Nanobody substitutions against a recombinase catalytic domain

The binder covers a largely hydrophobic surface formed by two helical stretches and a strand, with a charged loop at one edge. This surface belongs to a resolvase/invertase-type recombinase catalytic domain-containing protein from Burkholderiales, and the binder is a 126-residue nanobody. All structures and binding outcomes here come from computation, and none has been measured.

Target sequence: MAVALYARVSTTKQADKDLSIPDQLRQMRDWCQRNGQPIGKEYIEAGASATDDRRPEFQQMIADATLKPSPYTAIIVH

Starting nanobody: EVQLVESGGGLVQPGGSLRLSCAASGRTESIYLMAWFRQAPGQEREFVAGIFWDGGSKLYADSVRGRFTNSRDNSKNTLYLQMNSLRAEDTAVYYCAAFQPKNSGDSTVGVLKFYWGQGTLVTVSS

The two are predicted to dock like this:
């Protein structure tokens, strides 16, 4: 009965003005508080793994979210 | 709502190839990700491959990287999984999934909802 949060920044996209990870998390946490959504886990994708085709944190989040029963009612992305 | 129908499963020999299709219908605009999952008997459902709809980035589980190719057609309503060099451990029911954001009331936050197909069986056996 919780949500998962996914925050990422691309190392090759600093010129694209991505919000910092703390800023992304702050916005998503604020949304959760306003909407009464308990936070289960925060998945953070940074550095080289965020810019290649692997995204290990995203894959772990999806694995967790698709368990039966799922611990999450939704996934929050920025 | 998004409806997903998988097809293309069957029996194939080790080393063989098989191509799965997933036709999406209904409200298919604004899809975030479409993906393939699989579940072998007695195991948890496992992510296999995905395509992010924005930009078309492809994502693969390590167990299939180099053997499976994820793709979509020009209309972006059909997802394919080309499976090559199949092994016995690839035997599973393969599911198509779509992740679609619902209205969050906040333009900086996407709240993803999941849609699943009914699955298609792939058996790799000599």
């Amino acid at each position: 009965m919780a949500v998962a949060l996914y925050a990422r920044v691309s190392t090759t996209k600093q010129a694209d003005k991505d919000l910092s990870i703390p800023d992304q998390l702050r916005q998503m946490r604020d949304w959760c508080q306003r909407n009464g959504q308990p936070i289960g886990k925060e998945y953070i994708e940074a550095g080289a793994s965020a810019t290649d085709d692997r995204r290990p944190e995203f894959q772990q989040m999806i694995a967790d979210a698709t368990l039966k029963p799922s611990p999450y009612t939704a996934i929050i992305v920025h | 709502e998004v409806q997903l129908v998988e097809s293309g499963g069957g029996l194939v020999q080790p080393g063989g190839s098989l191509r799965l299709s997933c036709a999406a219908s209904g409200r298919t605009e604004s899809i975030y990700l479409m993906a393939w999952f699989r579940q072998a008997p007695g195991q948890e459902r496992e992510f296999v491959a995905g395509i992010f709809w924005d930009g078309g980035s492809k994502l693969y589980a390590d167990s299939v990287r180099g053997r499976f190719t994820n793709s979509r057609d020009n209309s972006k309503n059909t997802l394919y999984l080309q499976m090559n060099s199949l092994r016995a451990e690839d035997t599973a029911v393969y599911y198509c999934a779509a992740f679609q954001p619902k209205n969050s009331g906040d333009s900086t936050v996407g709240v993803l909802k999941f849609y699943w197909g009914q699955g298609t069986l792939v058996t790799v056996s000599s």

Numbering runs sequentially along each chain, without an antibody scheme. The nanobody's CDR3 pairs with the target strand at Ile75 and Val77 and reaches the helix bearing Trp31. CDR1, CDR2 and the framework cover the target's Phe58 to Thr66 helix and the adjoining loop. Each variant is built on the current lead, initially the starting design, and compared with it.

1. What does V109D do in CDR3? It is predicted to impair binding. Val109 rests against the target's Met28 and Trp31, whereas aspartate only grazes Trp31 and Val77, and the binder's Ser104 also loses its hold on Trp31. A charged group probably suits this nonpolar patch poorly.

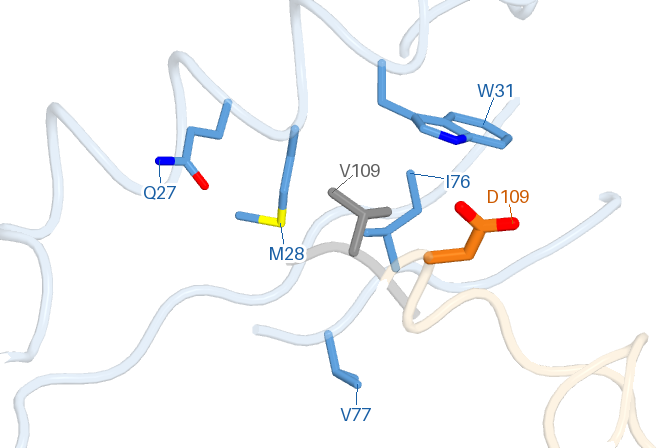
V109D beside target residues Met28, Trp31 and Val77, with the old side chain in gray, the new one in orange and the target in blue. Dashes in these pictures mark polar contacts in a single prediction; the text follows the consensus of the predictions, so the two can differ.

2. How does F52Y fare in CDR2? The model makes this variant less likely to bind. Phe52 lies against the target's Arg55 and Phe58, but tyrosine keeps only Arg55, and the binder's Leu59 loses contact with target Arg54 and Gln59. The added hydroxyl may push the ring out of position.

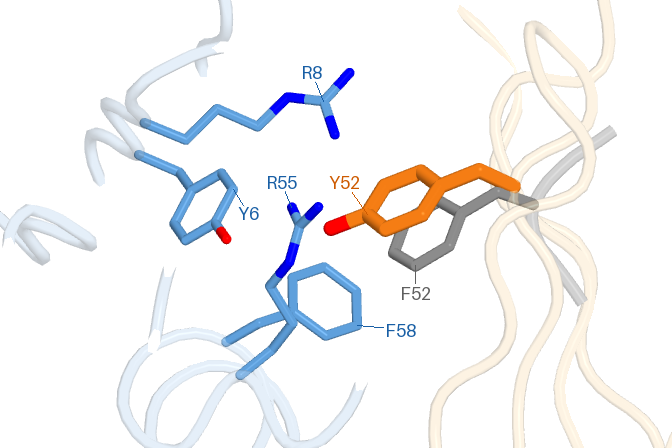
F52Y with target residues Arg55 and Phe58.

3. What follows from V109A? Predicted binding weakens. Alanine makes no lasting contact where valine meets the target's Met28 and Trp31, and the binder's Ser104 again leaves Trp31. Since alanine is uncharged, the loss of nonpolar bulk seems enough to hurt here.

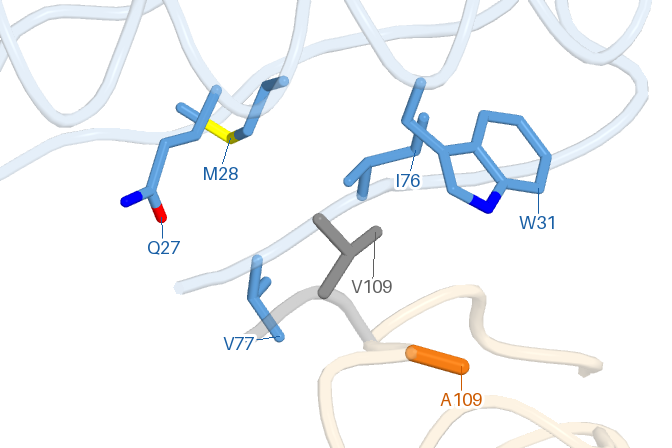
V109A with target residues Met28 and Trp31.

4. What is the effect of L33W in CDR1? It is predicted to improve binding, and this variant becomes the current lead. Leucine touches only the target's Phe58, while tryptophan spans Phe58 and Ile62. The binder's Val109 and Phe114 gain contacts, though Phe99 leaves target Ile62 and two backbone hydrogen bonds disappear. The larger side chain plausibly covers the hydrophobic helix face better.

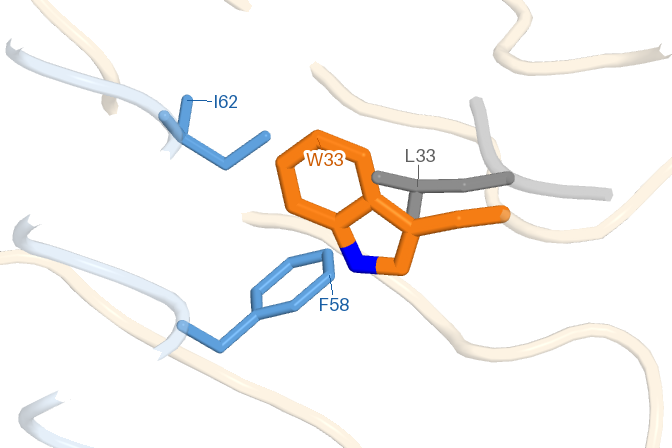
L33W with target residues Phe58 and Ile62.

5. Does T108D in CDR3 matter? Predicted binding hardly changes, so the substitution is not kept. In the current lead, Thr108 just brushes the target's Gln27 and His78, and aspartate instead forms a salt bridge with target Arg34. Such an exposed pairing may barely repay the cost of shedding water.

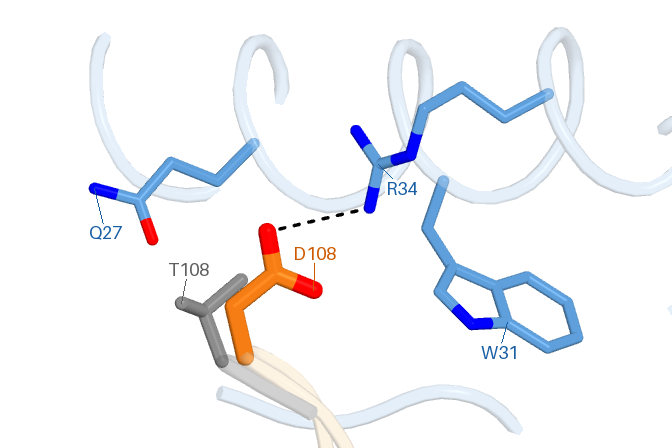
T108D with target residues Gln27, Trp31 and Arg34.

6. How does the model judge Y32D in CDR1? The variant is far less likely to bind. Tyr32 contacts the target's Phe58 and Val77, and aspartate holds neither. The binder's Val109 and Phe114 also lose contacts, and a salt bridge gained between binder Arg65 and target Asp53 does not compensate. The ring probably supplies nonpolar cover that a short, charged side chain cannot.

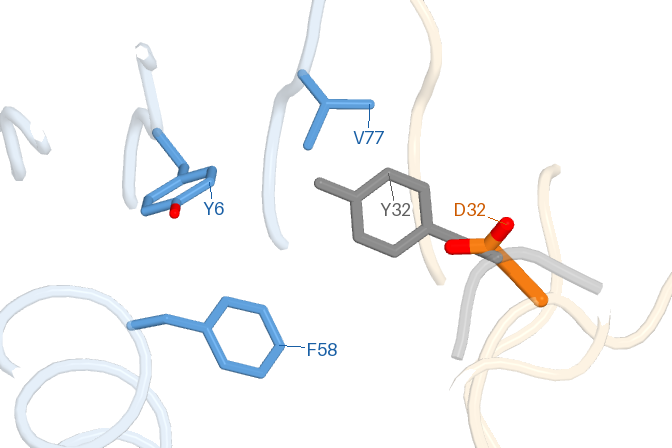
Y32D with target residues Tyr6, Phe58 and Val77.

7. What happens with F52L + G110A + K113N? Binding is predicted to suffer greatly, and the model cannot place the nanobody reliably. In the current lead, Phe52 meets the target's Arg55 and Phe58, Gly110 makes a backbone hydrogen bond with Val77, and Lys113 touches Ala74. A methyl group at 110 could disturb the strand pairing, but no single substitution can be blamed.

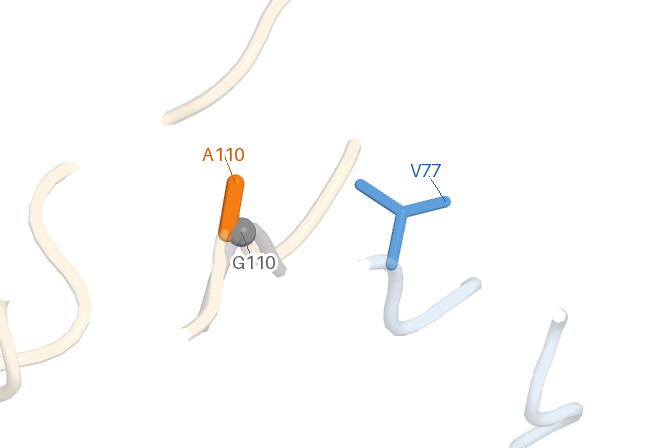
G110A, one of this variant's substitutions, with target residue Val77.

8. What comes of Y32I + S107A + V109P? By the model, binding is much less likely, with no trustworthy arrangement of the complex. Ser107 has no steady contact to lose, but Tyr32 covers the target's Phe58 and Val77, and Val109 meets Met28, Trp31 and Ile76. Losing the ring or constraining CDR3 with proline might be responsible, though the effects cannot be separated.

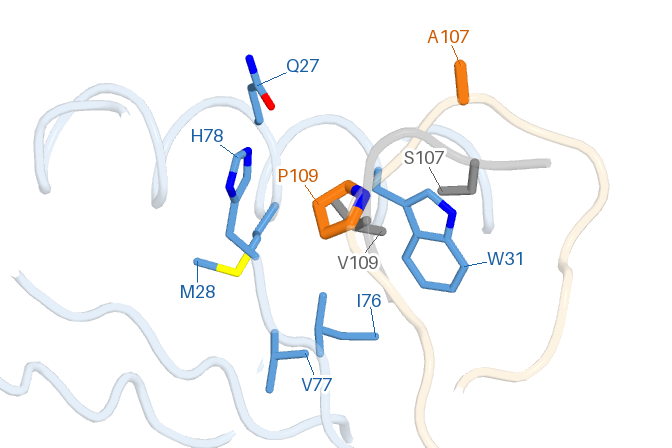
V109P and S107A with target residues Met28, Trp31, Ile76 and His78.

9. Where does F99L + T108D + V109I leave the design? It is predicted to improve binding greatly, and all three substitutions pass into the current lead. Leu99 keeps phenylalanine's contact with the target's Ile75, and Asp108 settles against His78. Ile109 retains Met28 and Trp31 while trading Ile76 for Gln27. The binder's Ser104 regains Trp31, and Leu112 regains side-chain contact with Ile75. Extra bulk at 109 is a plausible contributor, but only T108D has been tried alone, with little effect, so the credit belongs to the combination.

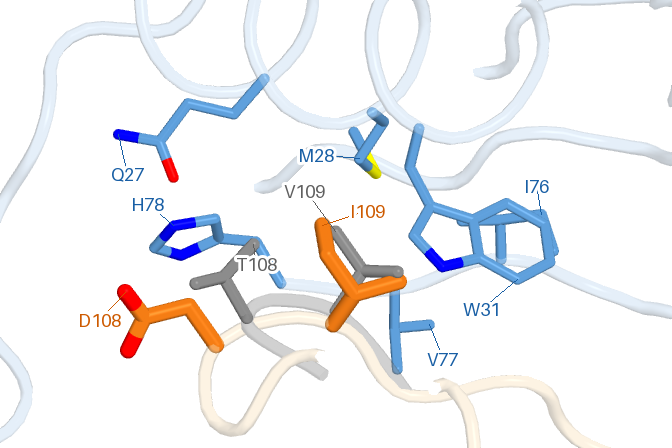
V109I and T108D with target residues Gln27, Met28, Trp31 and His78.

10. What does W33M change? Computed binding stays about level, and Trp33 remains. Methionine keeps the target's Phe58 but loses Ile62, which the binder's Phe47 picks up, while binder Tyr32 gains Phe58. Neighbors apparently can share the job of covering this helix, so an aromatic ring at 33 seems optional.

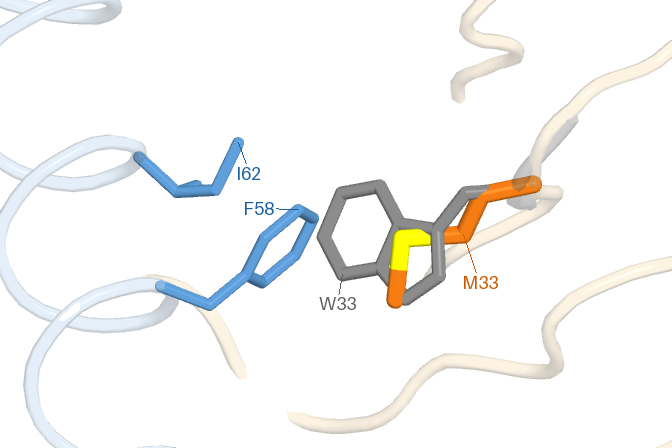
W33M with target residues Phe58 and Ile62.

11. How does S104N + S107P + K113V compare? It is about as likely to bind as the current lead, by the model, and is not adopted. Asn104 still touches the target's Trp31 but lacks serine's backbone hydrogen bond, and position 107 stays out of contact. Val113 only skims target Thr73 and Ala74, where lysine lies against both and hydrogen bonds to the Thr73 backbone. These two hydrogen bonds appear dispensable, unless the substitutions offset one another.

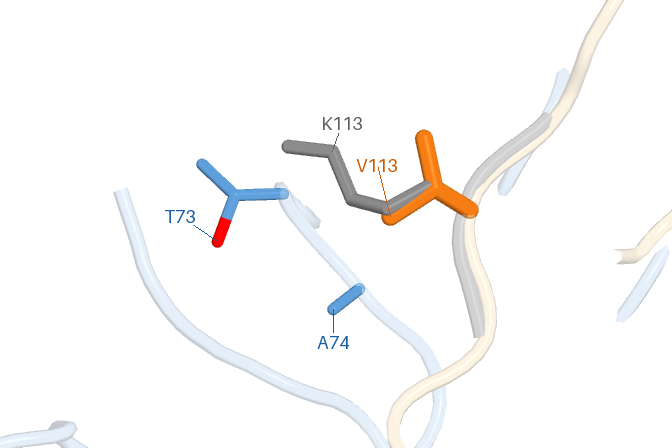
K113V, one of this variant's substitutions, with target residues Thr73 and Ala74.

12. What is the result of F52G? The substitution is predicted to impair binding. Glycine gives up phenylalanine's contacts with the target's Arg55 and Phe58, and the binder's Phe47 loses target Gln59. Both single substitutions at 52 lose Phe58, suggesting that this ring-to-ring contact matters.

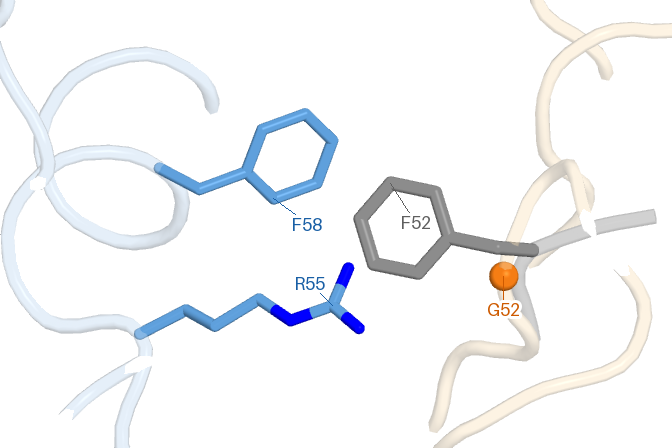
F52G with target residues Arg55 and Phe58.

13. How does L59W + L112V + K113F turn out? Predicted binding falls sharply. At CDR2 position 59, tryptophan keeps the target's Arg55 but exchanges Arg54 and Phe58 for Asp53 and Gln59. Val112 preserves leucine's contacts with target Ile75, including the backbone bond, but no longer reaches Val77. Phe113 still lies on Thr73 and Ala74 without lysine's hydrogen bond. Poorer cover of Phe58 and Val77 may explain the drop, though no substitution is isolated.

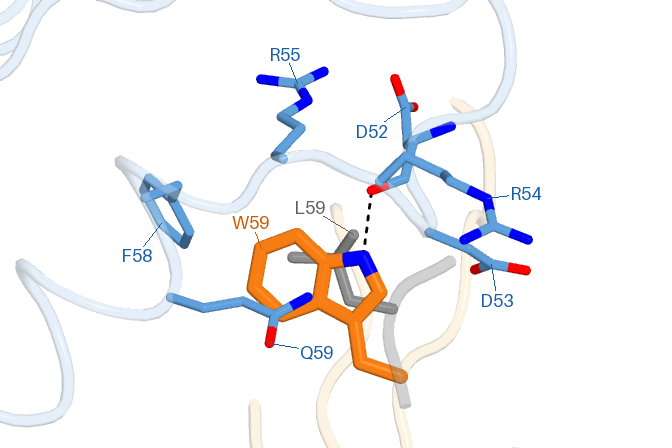
L59W, one of this variant's substitutions, with target residues Asp53, Arg54, Arg55, Phe58 and Gln59.

14. What does D106S do in CDR3? It leaves predicted binding essentially unchanged, and Asp106 stays. Serine gives up the salt bridge with the target's Arg34 and finds no stable partner, while the binder's Ser104 loses Trp31. As with T108D, pairing with Arg34 seems to be worth little.

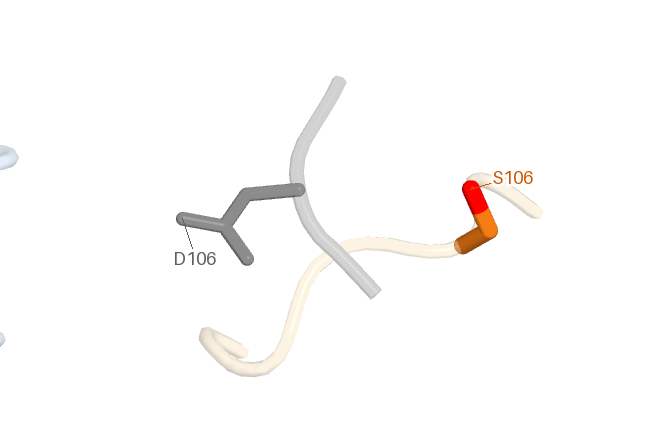
D106S, with the old binder laid onto the new pose and no target residue close enough to draw.

15. What is the effect of Y32S? The model rates binding as less likely. Serine loses tyrosine's contact with the target's Val77, and the binder's Lys113 loses its hydrogen bond to target Thr73. Because a neutral replacement also hurts, the missing ring probably accounts for part of the earlier Y32D result.

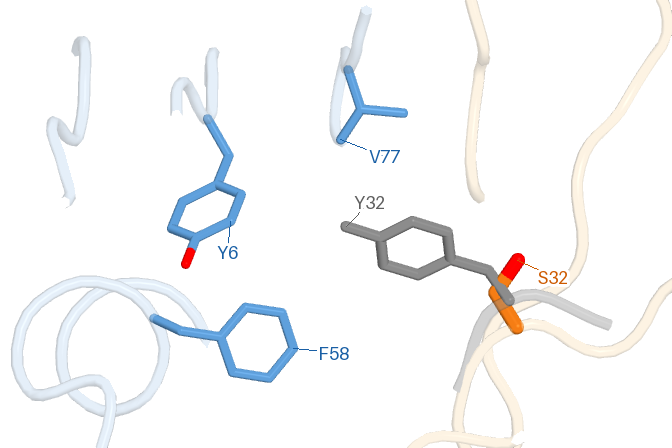
Y32S with target residues Tyr6, Phe58 and Val77.

16. How does W33F + S57A + K113V fare? Predicted binding is much the same, and the current lead stands. Phe33 reaches the target's Phe58 and Ile62 just as tryptophan does, and CDR2 position 57 makes no steady contact before or after. Val113 again loses lysine's hydrogen bond and only brushes target Thr73 and Ala74. The result supports some freedom at binder positions 33 and 113.

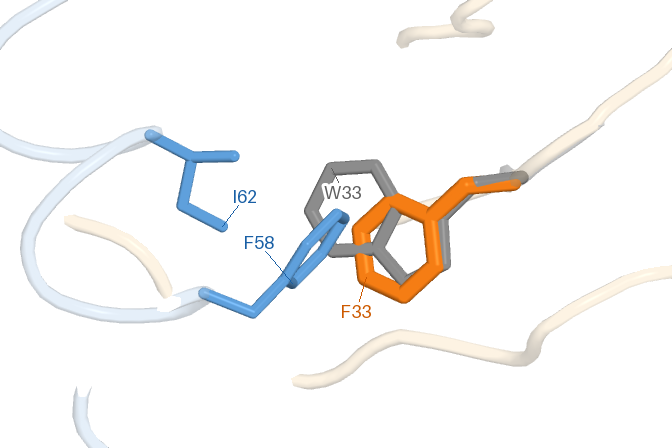
W33F, one of this variant's substitutions, with target residues Phe58 and Ile62.

The best design overall is variant 9, which carries L33W + F99L + T108D + V109I. It is predicted to bind far better than the starting nanobody, and its interface is modelled with confidence.

Final nanobody: EVQLVESGGGLVQPGGSLRLSCAASGRTESIYWMAWFRQAPGQEREFVAGIFWDGGSKLYADSVRGRFTNSRDNSKNTLYLQMNSLRAEDTAVYYCAALQPKNSGDSDIGVLKFYWGQGTLVTVSS

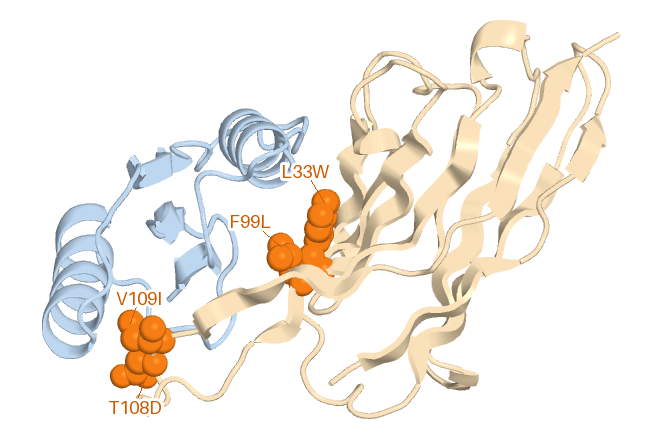
The whole final complex, with the target in pale blue, the binder in pale orange and the side chains that differ from the start as orange spheres.

Against this target, the predictions favor well-fitted hydrophobic cover. The target's Met28 and Trp31 call for a branched nonpolar side chain at binder position 109, isoleucine in the best design. Target Phe58 and Ile62 suit a large hydrophobic residue at 33, where tryptophan, methionine and, in combination, phenylalanine perform similarly. Phenylalanine is preferred at binder position 52, against target Arg55 and Phe58, and tyrosine at 32, against Val77. The best design also keeps binder Gly110 and Leu112 paired with the target strand and Leu59 beside Phe58, although these positions are changed only in combinations.

The predictions disfavor aspartate or small side chains at binder positions 32 and 109, and tyrosine or glycine at 52. Salt bridges to the target's Arg34 and the hydrogen bond from binder Lys113 appear to add little to computed binding.